The starting design is a nanobody that sits against the strands and neighbouring loops of a DUF3558 domain-containing protein from Actinomyces. None of these binders has been made or tested, so every structure and binding effect is a prediction.

Target sequence: MTSAGCGLIGGSDDPTRAPSTPLADVTICGVFPNQELQETLGFNTYWYDYITGPTSNVETGESGYRYSCDIDSDSSPFGLLNIDYGIRTNLNTGYGLVEFDDIPVEYPDTAREVTFEGVEGEGWAWTDSVDIYVAWRYNDTQVLLARLTYWGPEEGLDEQVEKFHAILEPALAQIPELASATPTHVTVPSPTPEAEDTASSTDD

Starting design: QLQLVESGGGLVQAGGSMRLSCAASGSGDTILSGWHRQAPGKQRELVAAILRDFTKYDDSVKGRFTISRDNTKNTVYLQMNSLKVEDTAVYYCARWLYGPGGIYYWGQGTQVTVSS

Backbone model:
């Protein structure tokens, strides 16, 4: 083959780096078909963690449910994907808290309205120097923040935003129901047992 | 809570070298670590980042700066060589924790001043 796709990946690539072993899981974080992550985002997922269950808004005391997902992929230009869904009115972007309604004020150059077919609510997509963000407000109290690392060239950003949107669309429809189902905490691969040994009896 | 302790900054002549360190203490694992910098009157910008064994660098520092990690010490380093006056800034380390809500933690910053 005349594949010129040998491509150096990343800035100061390290050719001695061994690839991670990709997971064979059919579904990642309870909602993402592994094959779709591979085909759409180029993910080679080797680790993920998700949690569902009851939660409350610390400001208002309102009860509800949460869903959180973290995906780590051995793909270029880095494949971290995070989703956090729960009861709140602000969003933690890593640079600070942002109110949902303030997104276009805080990110005027990149914020754009988004919609998802079959999903009631309203949303924004935006970017900073590290991540692509999508926020979705299902109603006054149930809000989702999704983020995907993107360290590639600016010319590729719009395409990556569209790919992220495509991955999220079927997931956003499922997440509220999954969050309210039987509480779940899954880490794959499962953590080494020494992390949770003899201390399990300390819970009240 | 993750706490970050930055060290290694100071004054250096152009062409010199300096190594910054960012040691983490407290609970939590991290897989994404990075260094940002902010020069006077400018926006904070990404300098270098490391995700597992992948690294990324701003174009202005490629070939001069090296980010690395020592998992046994839970410490991330930025080796800066061939320093230029333009590298003068406050340097901040950042670390992302795995887990619900995924959170970047930021250090307080360390000043690097490059004199001509």
């Amino acid at each position: 083959m005349t594949s010129a796709g040998c491509g150096l990946i990343g800035g100061s690539d390290d050719p001695t780096r061994a690839p991670s072993t990709p997971l064979a899981d059919v579904t990642i974080c309870g909602v993402f078909p592994n094959q779709e992550l591979q085909e759409t985002l180029g993910f080679n997922t080797y680790w993920y963690d998700y949690i569902t269950g009851p939660t409350s808004n610390v400001e208002t005391g309102e009860s509800g449910y949460r869903y959180s997902c973290d995906i780590d992929s051995d793909s270029s230009p880095f494949g971290l994907l995070n989703i956090d869904y729960g009861i709140r009115t602000n969003l933690n972007t890593g640079y600070g808290l942002v109110e949902f309604d303030d997104i276009p004020v805080e990110y005027p150059d990149t914020a754009r309205e988004v919609t998802f077919e079959g999903v009631e609510g309203e949303g924004w997509a935006w970017t900073d120097s590290v991540d692509i963000y999508v926020a979705w407000r299902y109603n006054d109290t149930q809000v989702l923040l999704a983020r995907l690392t993107y360290w590639g060239p600016e010319e590729g950003l719009d395409e990556q935003v569209e790919k992220f949107h495509a991955i999220l669309e079927p997931a956003l429809a499922q997440i509220p129901e999954l969050a309210s189902a039987t509480p779940t905490h899954v880490t794959v691969p499962s953590p080494t047992p020494e992390a949770e040994d003899t201390a399990s009896s300390t819970d009240d | 809570q993750l706490q970050l302790v930055e060290s290694g900054g100071g004054l250096v002549q152009a062409g010199g070298s300096m190594r910054l360190s960012c040691a983490a203490s407290g609970s939590g694992d991290t897989i994404l670590s990075g260094w940002h910098r902010q020069a006077p009157g400018k926006q904070r910008e990404l300098v270098a980042a490391i995700l597992r064994d992948f690294t990324k660098y701003d174009d202005s520092v490629k070939g001069r700066f090296t980010i690395s990690r020592d998992n046994t010490k839970n410490t991330v380093y930025l080796q800066m060589n061939s320093l230029k006056v333009e590298d003068t800034a406050v340097y901040y380390c950042a670390r992302w924790l795995y887990g619900p809500g995924g959170i970047y933690y930021w250090g307080q910053g360390t000043q690097v001043t490059v004199s001509s």

Numbering runs sequentially along each chain, not by an antibody scheme. The binder's CDR1 and CDR2 loops cover a hydrophobic patch formed by target Phe78, Leu80 and Trp151. CDR3 lies across strands bearing target Trp47, Asp70 and Asp72, while the binder's framework Trp106 meets the target loop at Gly94 and Tyr95.

## Design 1: K56Y

Problem: Lys56 in CDR2 rests against target Trp151. What happens when K56Y offers that tryptophan an aromatic neighbour?

Solution: The design scores below the start, which remains the current lead. The model finds no reliable pose, so contacts cannot explain the loss.

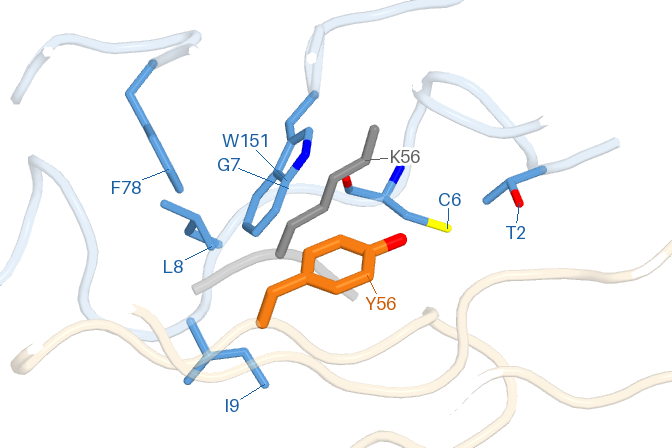
K56Y near target Phe78 and Trp151, with the old side chain in gray, the new one in orange and target residues in blue. The close-ups each come from a single predicted structure, whose polar contacts are dashed; the description keeps to bonds found in a majority of the models.

## Design 2: W96Y

Problem: Trp96 in CDR3 lies against target Leu80 and Asn82. How does the smaller ring of W96Y fare?

Solution: The edit is computed to be unfavorable. Tyrosine may cover this surface less well, but there is no dependable pose to check that against.

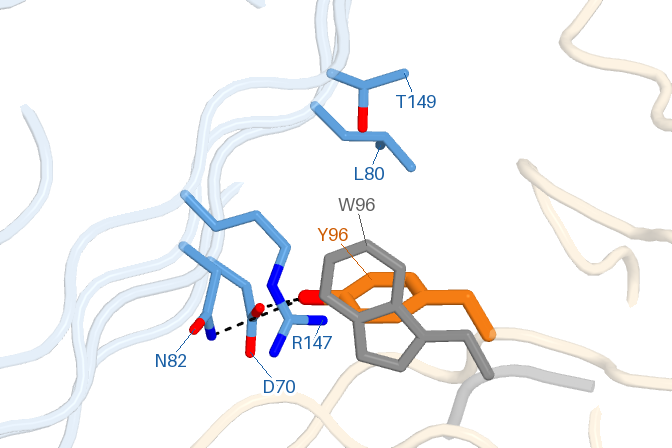
W96Y beside target Leu80, Asn82 and Arg147.

## Design 3: D53G + F54G + Y104D

Problem: Binder Asp53, Phe54 and Tyr104 touch target Arg17, Phe78 and Gly94, respectively. What follows from D53G + F54G + Y104D?

Solution: It comes out far behind in the prediction, with no settled placement. Removing two aromatic rings plausibly costs packing, though no single edit can be blamed.

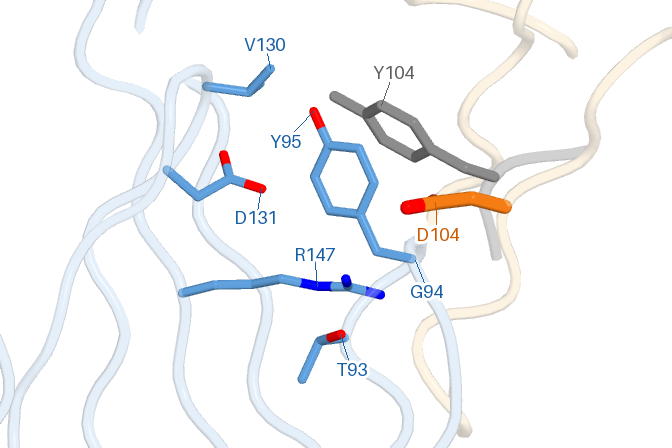
Y104D, laid onto the earlier design's pose, near target Gly94, Asp131 and Arg147.

## Design 4: L51I + F54K + Y104D

Problem: Binder Leu51 contacts target Phe78 and Leu80, Phe54 shares target Phe78, and Tyr104 meets target Gly94. Where does L51I + F54K + Y104D rank?

Solution: It scores far below the current lead, and its pose is uncertain. Like design 3, it loses the rings at 54 and 104, suggesting that at least one of those changes is costly.

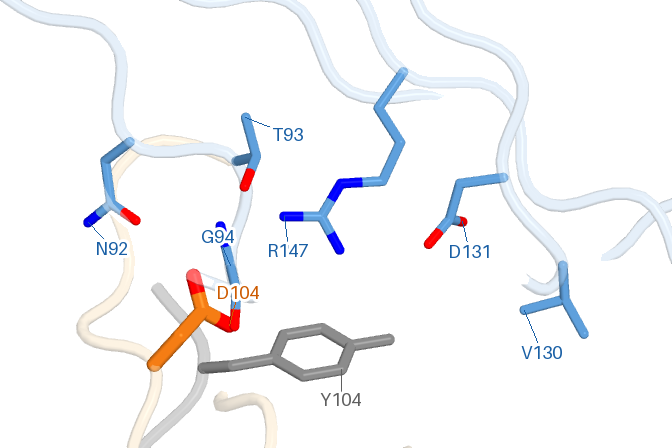
Y104D among target Asn92, Gly94, Asp131 and Arg147.

## Design 5: Y98E

Problem: Tyr98 in CDR3 sits against target Trp47, Asp70 and Asp72, hydrogen bonding to the last. What does Y98E do?

Solution: The predicted effect is negative. No trustworthy pose emerges, but repulsion between glutamate and the two target aspartates is a reasonable guess.

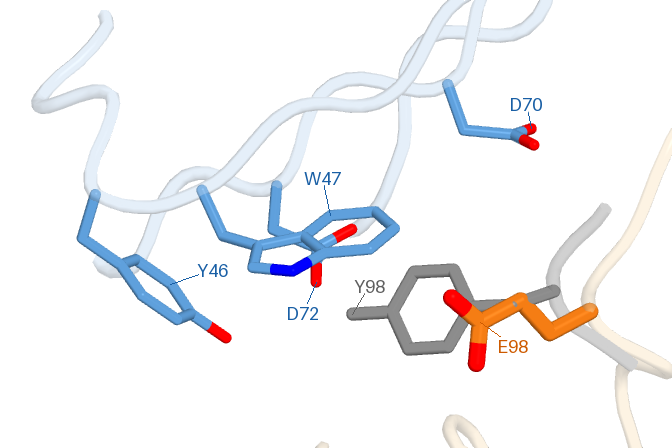
Y98E beside target Trp47, Asp70 and Asp72.

## Design 6: R52F

Problem: Arg52 in CDR2 forms a salt bridge with target Asp72, hydrogen bonds to target Tyr46 and touches target Asp74, but lies near the target's positive Arg17. How does R52F change the balance?

Solution: This design is less likely to bind, by the model, and cannot be placed reliably. Losing the polar bonds probably outweighs any relief from repulsion.

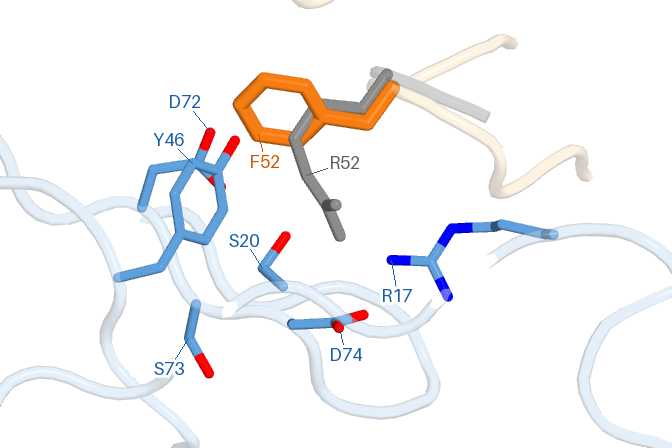
R52F, laid onto the earlier design's pose, near target Arg17, Tyr46 and Asp72.

## Design 7: Y98R

Problem: Binder Tyr98 still faces target Trp47, Asp70 and Asp72. What if Y98R puts a positive charge there?

Solution: The design comes out ahead in the prediction and becomes the current lead. Arg98 stays against target Trp47, forms a salt bridge with target Asp72 and hydrogen bonds to target Tyr46. The pose shifts, bringing binder Phe54 onto target Ser76 and Trp151. Taken with the glutamate result, this suggests that the acidic patch prefers a positive partner.

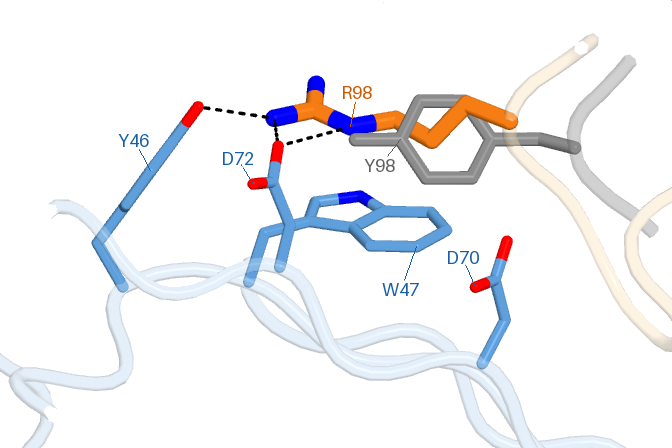
Y98R with target Tyr46, Trp47, Asp70 and Asp72.

## Design 8: T55I + W96L + R98K

Problem: Binder Thr55 grazes target Trp151, Trp96 now covers target Leu80, Asn82 and Arg147, and Arg98 holds target Tyr46, Trp47 and Asp72. How does T55I + W96L + R98K compare?

Solution: It scores below the current lead. Ile55 makes no lasting contact, and Leu96 touches target Leu80 and Thr149. Lys98 keeps the salt bridge but lacks the bond to target Tyr46. Charge alone may not replace arginine's broad, flat head, although the other edits cloud that inference.

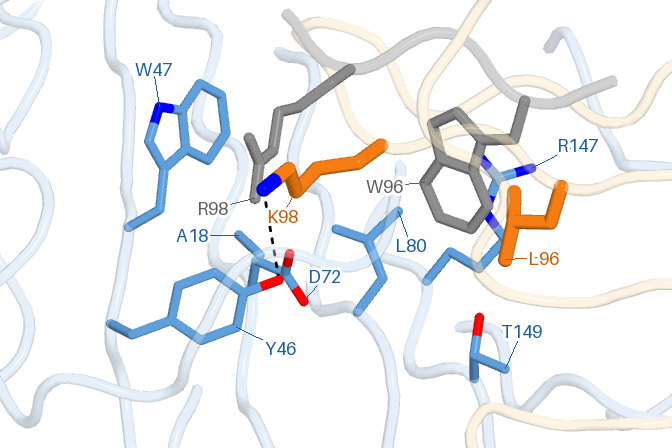
R98K and W96L near target Tyr46, Asp72, Leu80 and Thr149.

## Design 9: S27P + R98K + G102S

Problem: Binder Ser27 touches target Thr202, Arg98 bonds to target Tyr46 and Asp72, and Gly102 brushes target Asp70 and Asn82. What comes of S27P + R98K + G102S?

Solution: The combination is computed to be unfavorable. Ser102 bonds to target Asp70 and Arg147, but Pro27 has no stable partner and Lys98 again misses target Tyr46. The shifted pose also loses hydrogen bonds from binder Gly101 and Trp106, which may outweigh the gains.

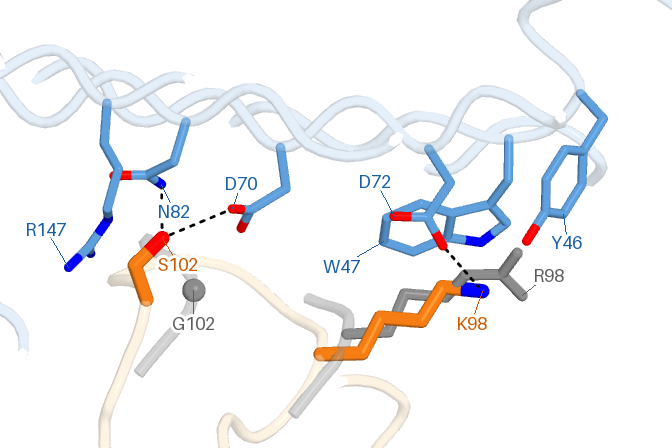
R98K and G102S near target Asp70, Asp72 and Arg147.

## Design 10: S27G + L51F + G101N

Problem: Binder Ser27 meets target Thr202, Leu51 rests on target Leu80 and Trp151, and the Gly101 backbone bonds to target Asn82. Which way does S27G + L51F + G101N go?

Solution: It comes out behind in the prediction. Gly27 has no steady partner, Phe51 keeps only target Leu80, and Asn101 hardly reaches the target. As the binder moves, its Arg52 loses the salt bridge to target Asp72, so the added bulk may disturb the fit.

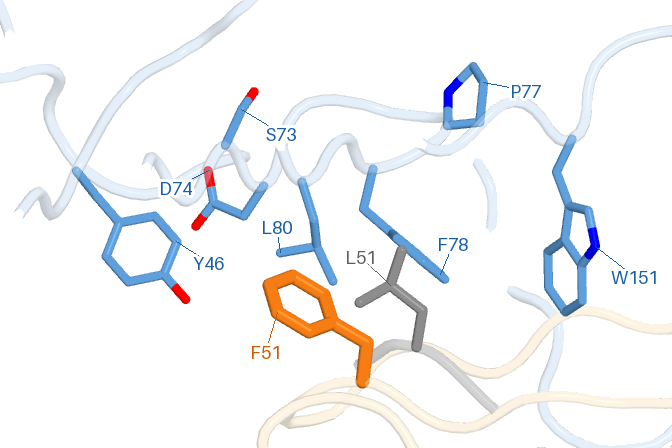
L51F beside target Phe78, Leu80 and Trp151.

## Design 11: R98F

Problem: Binder Arg98 lies on target Trp47 while bonding to target Tyr46 and Asp72. What is the effect of R98F alone?

Solution: By the model, the design is less likely to bind. Phe98 contacts target Trp47, Asp70 and Leu80 but makes neither polar bond. Packing apparently cannot make up for them beside these acids.

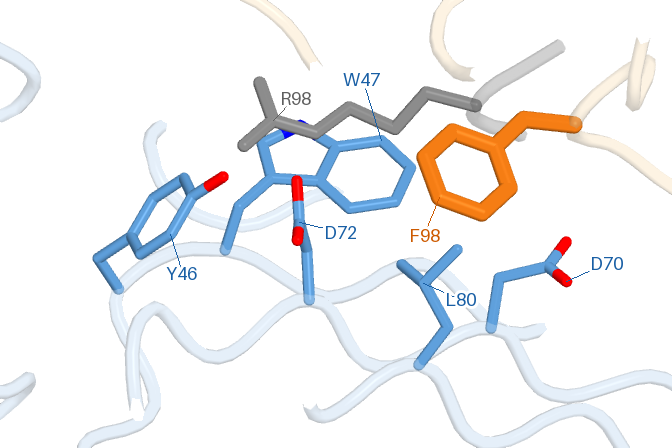
R98F among target Trp47, Asp70, Asp72 and Leu80.

## Design 12: L51Y + R98Y + G101F

Problem: Binder Leu51 touches target Leu80 and Trp151, Arg98 pairs with target Asp72, and Gly101 bonds to target Asn82. How do the three rings of L51Y + R98Y + G101F fare?

Solution: Their predicted effect is negative. Tyr51 gains hydrogen bonds to target Asp72 and nearby backbone, Tyr98 also bonds to that aspartate, and Phe101 reaches target Asp84 and Arg88. However, the salt bridge from 98 is gone, and binder Pro100 leaves target Asp49 and Ile51. Undoing Y98R probably contributes.

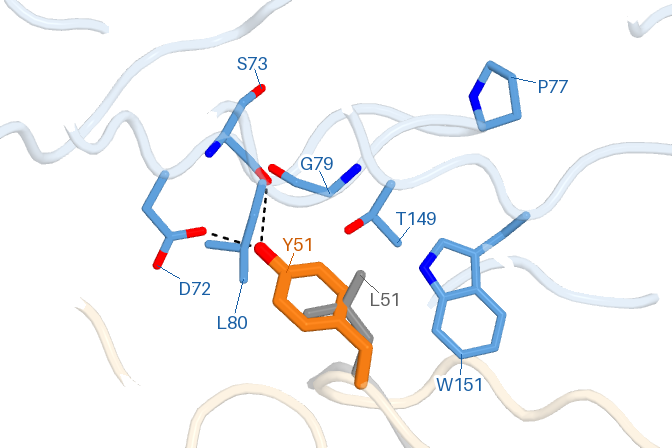
L51Y with target Asp72, Ser73, Gly79, Leu80 and Trp151.

## Design 13: P100Q

Problem: Pro100 in CDR3 leans on target Asp49 and Ile51. What happens when P100Q removes its ring?

Solution: The design scores about level with the current lead, which stays. The backbones of binder Gln100 and Gly101 bond to target Asp70, and that of Gly102 to target Arg147. These bonds seem to offset the lost packing.

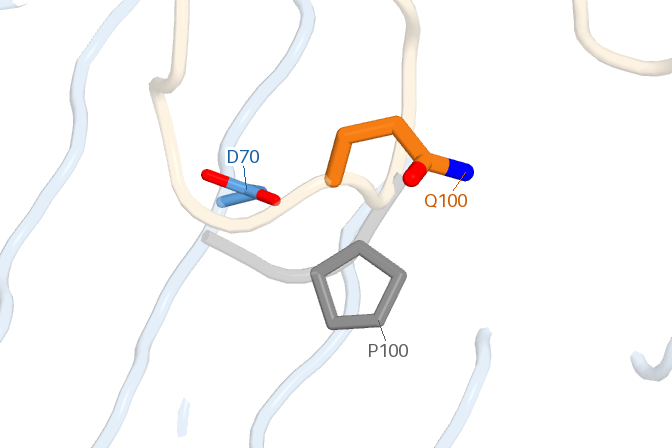
P100Q beside target Asp70, with the old binder laid onto the new pose.

## Design 14: I31Y + F54M + P100Q

Problem: Ile31 in CDR1 touches target Leu80, binder Phe54 meets target Ser76 and Trp151, and Pro100 rests on target Asp49 and Ile51. Where does I31Y + F54M + P100Q land?

Solution: It scores above the current lead, and all three edits carry forward. Tyr31 covers target Gly79 and Leu80 and bonds to the latter's backbone. Met54 adds target Pro77 to the old contacts, and the Gln100 backbone bonds to target Asp49. Fuller coverage around target Leu80 may help, but this design cannot separate the edits.

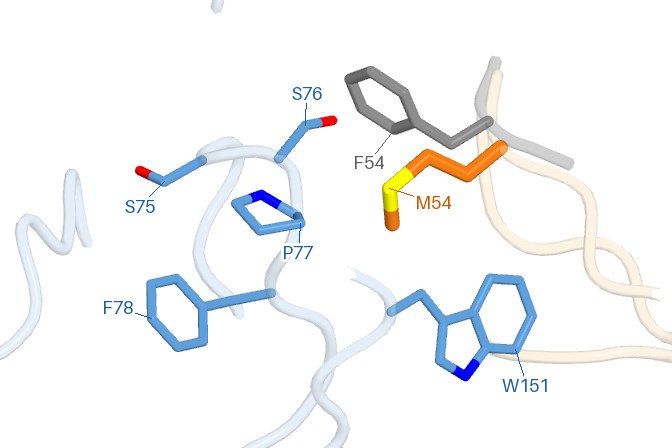
F54M near target Ser76, Pro77 and Trp151.

## Design 15: Y31I

Problem: Binder Tyr31 spans target Gly79 and Leu80. What does Y31I do with everything else held fixed?

Solution: The reversal is computed to be unfavorable. Ile31 touches only target Leu80, and binder Arg52, Met54 and Arg98 lose contacts as the pose shifts. Tyrosine therefore contributes in this setting, perhaps through its wider ring, its hydrogen bond or both.

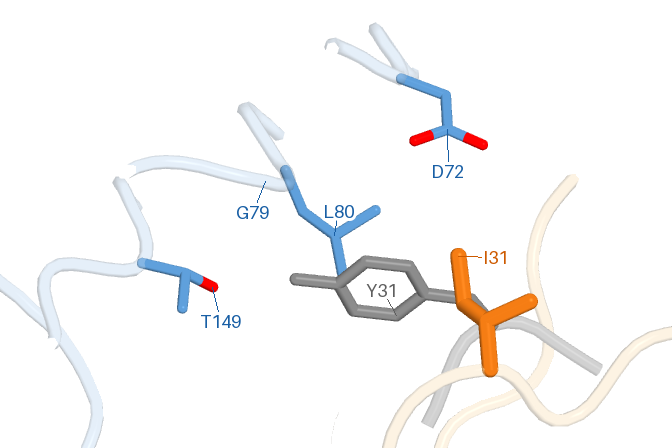
Y31I beside target Gly79, Leu80 and Thr149.

## Design 16: Y31F + I50M + W96L

Problem: Binder Tyr31 bonds to the target Leu80 backbone, Ile50 skims target Trp151, and Trp96 contacts target Leu80, Asn82 and Arg147. How does Y31F + I50M + W96L compare?

Solution: It is more likely to bind, by the model, and becomes the current lead. Phe31 lies on target Gly79, Leu80 and Thr149, so the hydroxyl appears dispensable. Met50 remains marginal, while Leu96 keeps target Leu80 and Arg147. Binder Tyr104 gains contacts with target Asn92 and Thr93, suggesting that CDR3 settles better. W96L also appears in design 8, which falls behind, so it earns no separate credit.

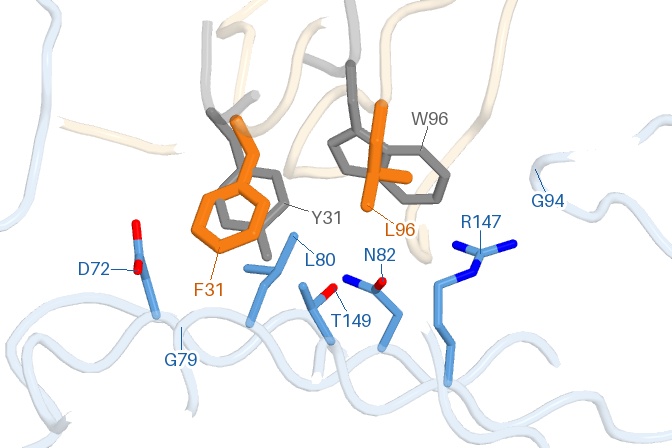
Y31F and W96L near target Gly79, Leu80, Arg147 and Thr149.

## Design 17: F31I + M54Y + L96R

Problem: Binder Phe31 and Leu96 share target Leu80, and Met54 touches target Trp151. What results from F31I + M54Y + L96R?

Solution: The design comes out behind in the prediction. Ile31 contacts target Asp72 and Leu80, and Tyr54 target Phe78 and Trp151. Arg96 forms a salt bridge with target Asp131 but sits near target Arg147. That repulsion and the missing ring at 31 are both plausible costs.

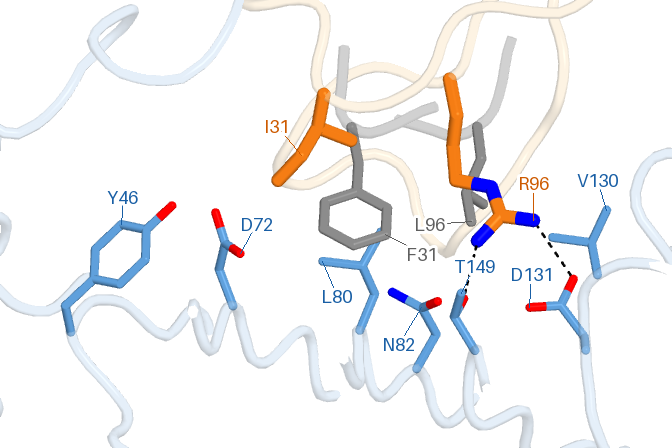
L96R and F31I with target Asp72, Leu80 and Asp131.

## Design 18: L32K + R52A + G99L

Problem: Binder Leu32 rests on target Val130 and Trp151, Arg52 bonds to target Asp72 and Ser73, and the Gly99 backbone bonds to target Asp70. What does L32K + R52A + G99L bring?

Solution: The predicted effect is strongly negative. Lys32 touches target Leu80 and bonds to target Thr149, but Ala52 has no stable contact and Leu99 only grazes target Asp70. Losing bonds to both aspartates while putting a charge on a hydrophobic patch probably explains the drop.

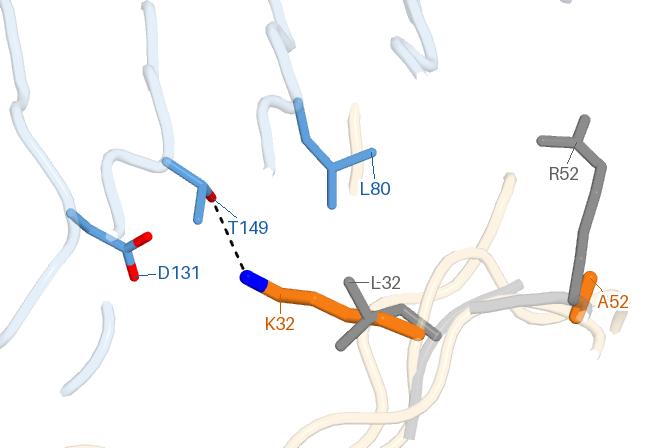
R52A and L32K with target Leu80, Asp131 and Thr149, the old binder laid onto the new pose.

## What this target wants

Design 16 is the best overall and scores far above the start. It carries I31F + I50M + F54M + W96L + Y98R + P100Q.

Final design: QLQLVESGGGLVQAGGSMRLSCAASGSGDTFLSGWHRQAPGKQRELVAAMLRDMTKYDDSVKGRFTISRDNTKNTVYLQMNSLKVEDTAVYYCARLLRGQGGIYYWGQGTQVTVSS

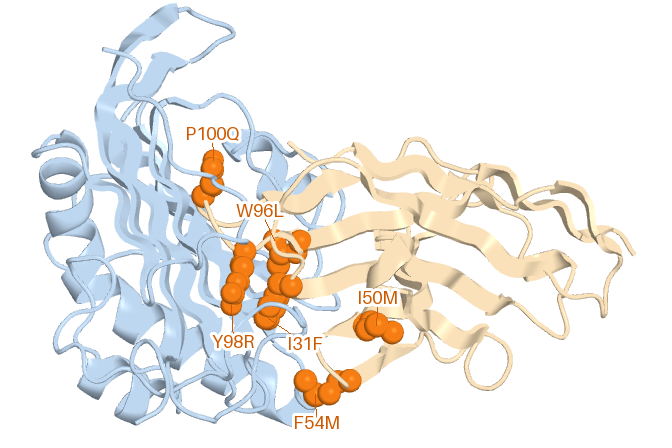
The whole final complex, with the target pale blue, the binder pale orange and side chains that differ from the start as orange spheres.

The predictions favor arginines at binder positions 52 and 98, both paired with target Asp72. At 98, arginine outranks tyrosine and phenylalanine, and lysine appears only in combinations that fall behind. Nearby, the backbone of binder residues 99 to 102 bonds to target Asp70. Designs replacing its glycines all score lower, though always with other edits present, while position 100 accepts proline or glutamine.

Over target Leu80 and Trp151, the predictions favor an aromatic ring at binder position 31 within a nonpolar surface that includes Leu32, Leu51, Met54 and Leu96. Binder Lys56 also lies along target Trp151, and binder Tyr104 and Trp106 hold the target loop around Gly94.

The predictions disfavor an acid at binder position 98, phenylalanine at 52 and tyrosine at 56 or 96. Less certainly, since the evidence comes from combined edits, they also disfavor rings at 51 and charges at 32, 54, 96 or 104.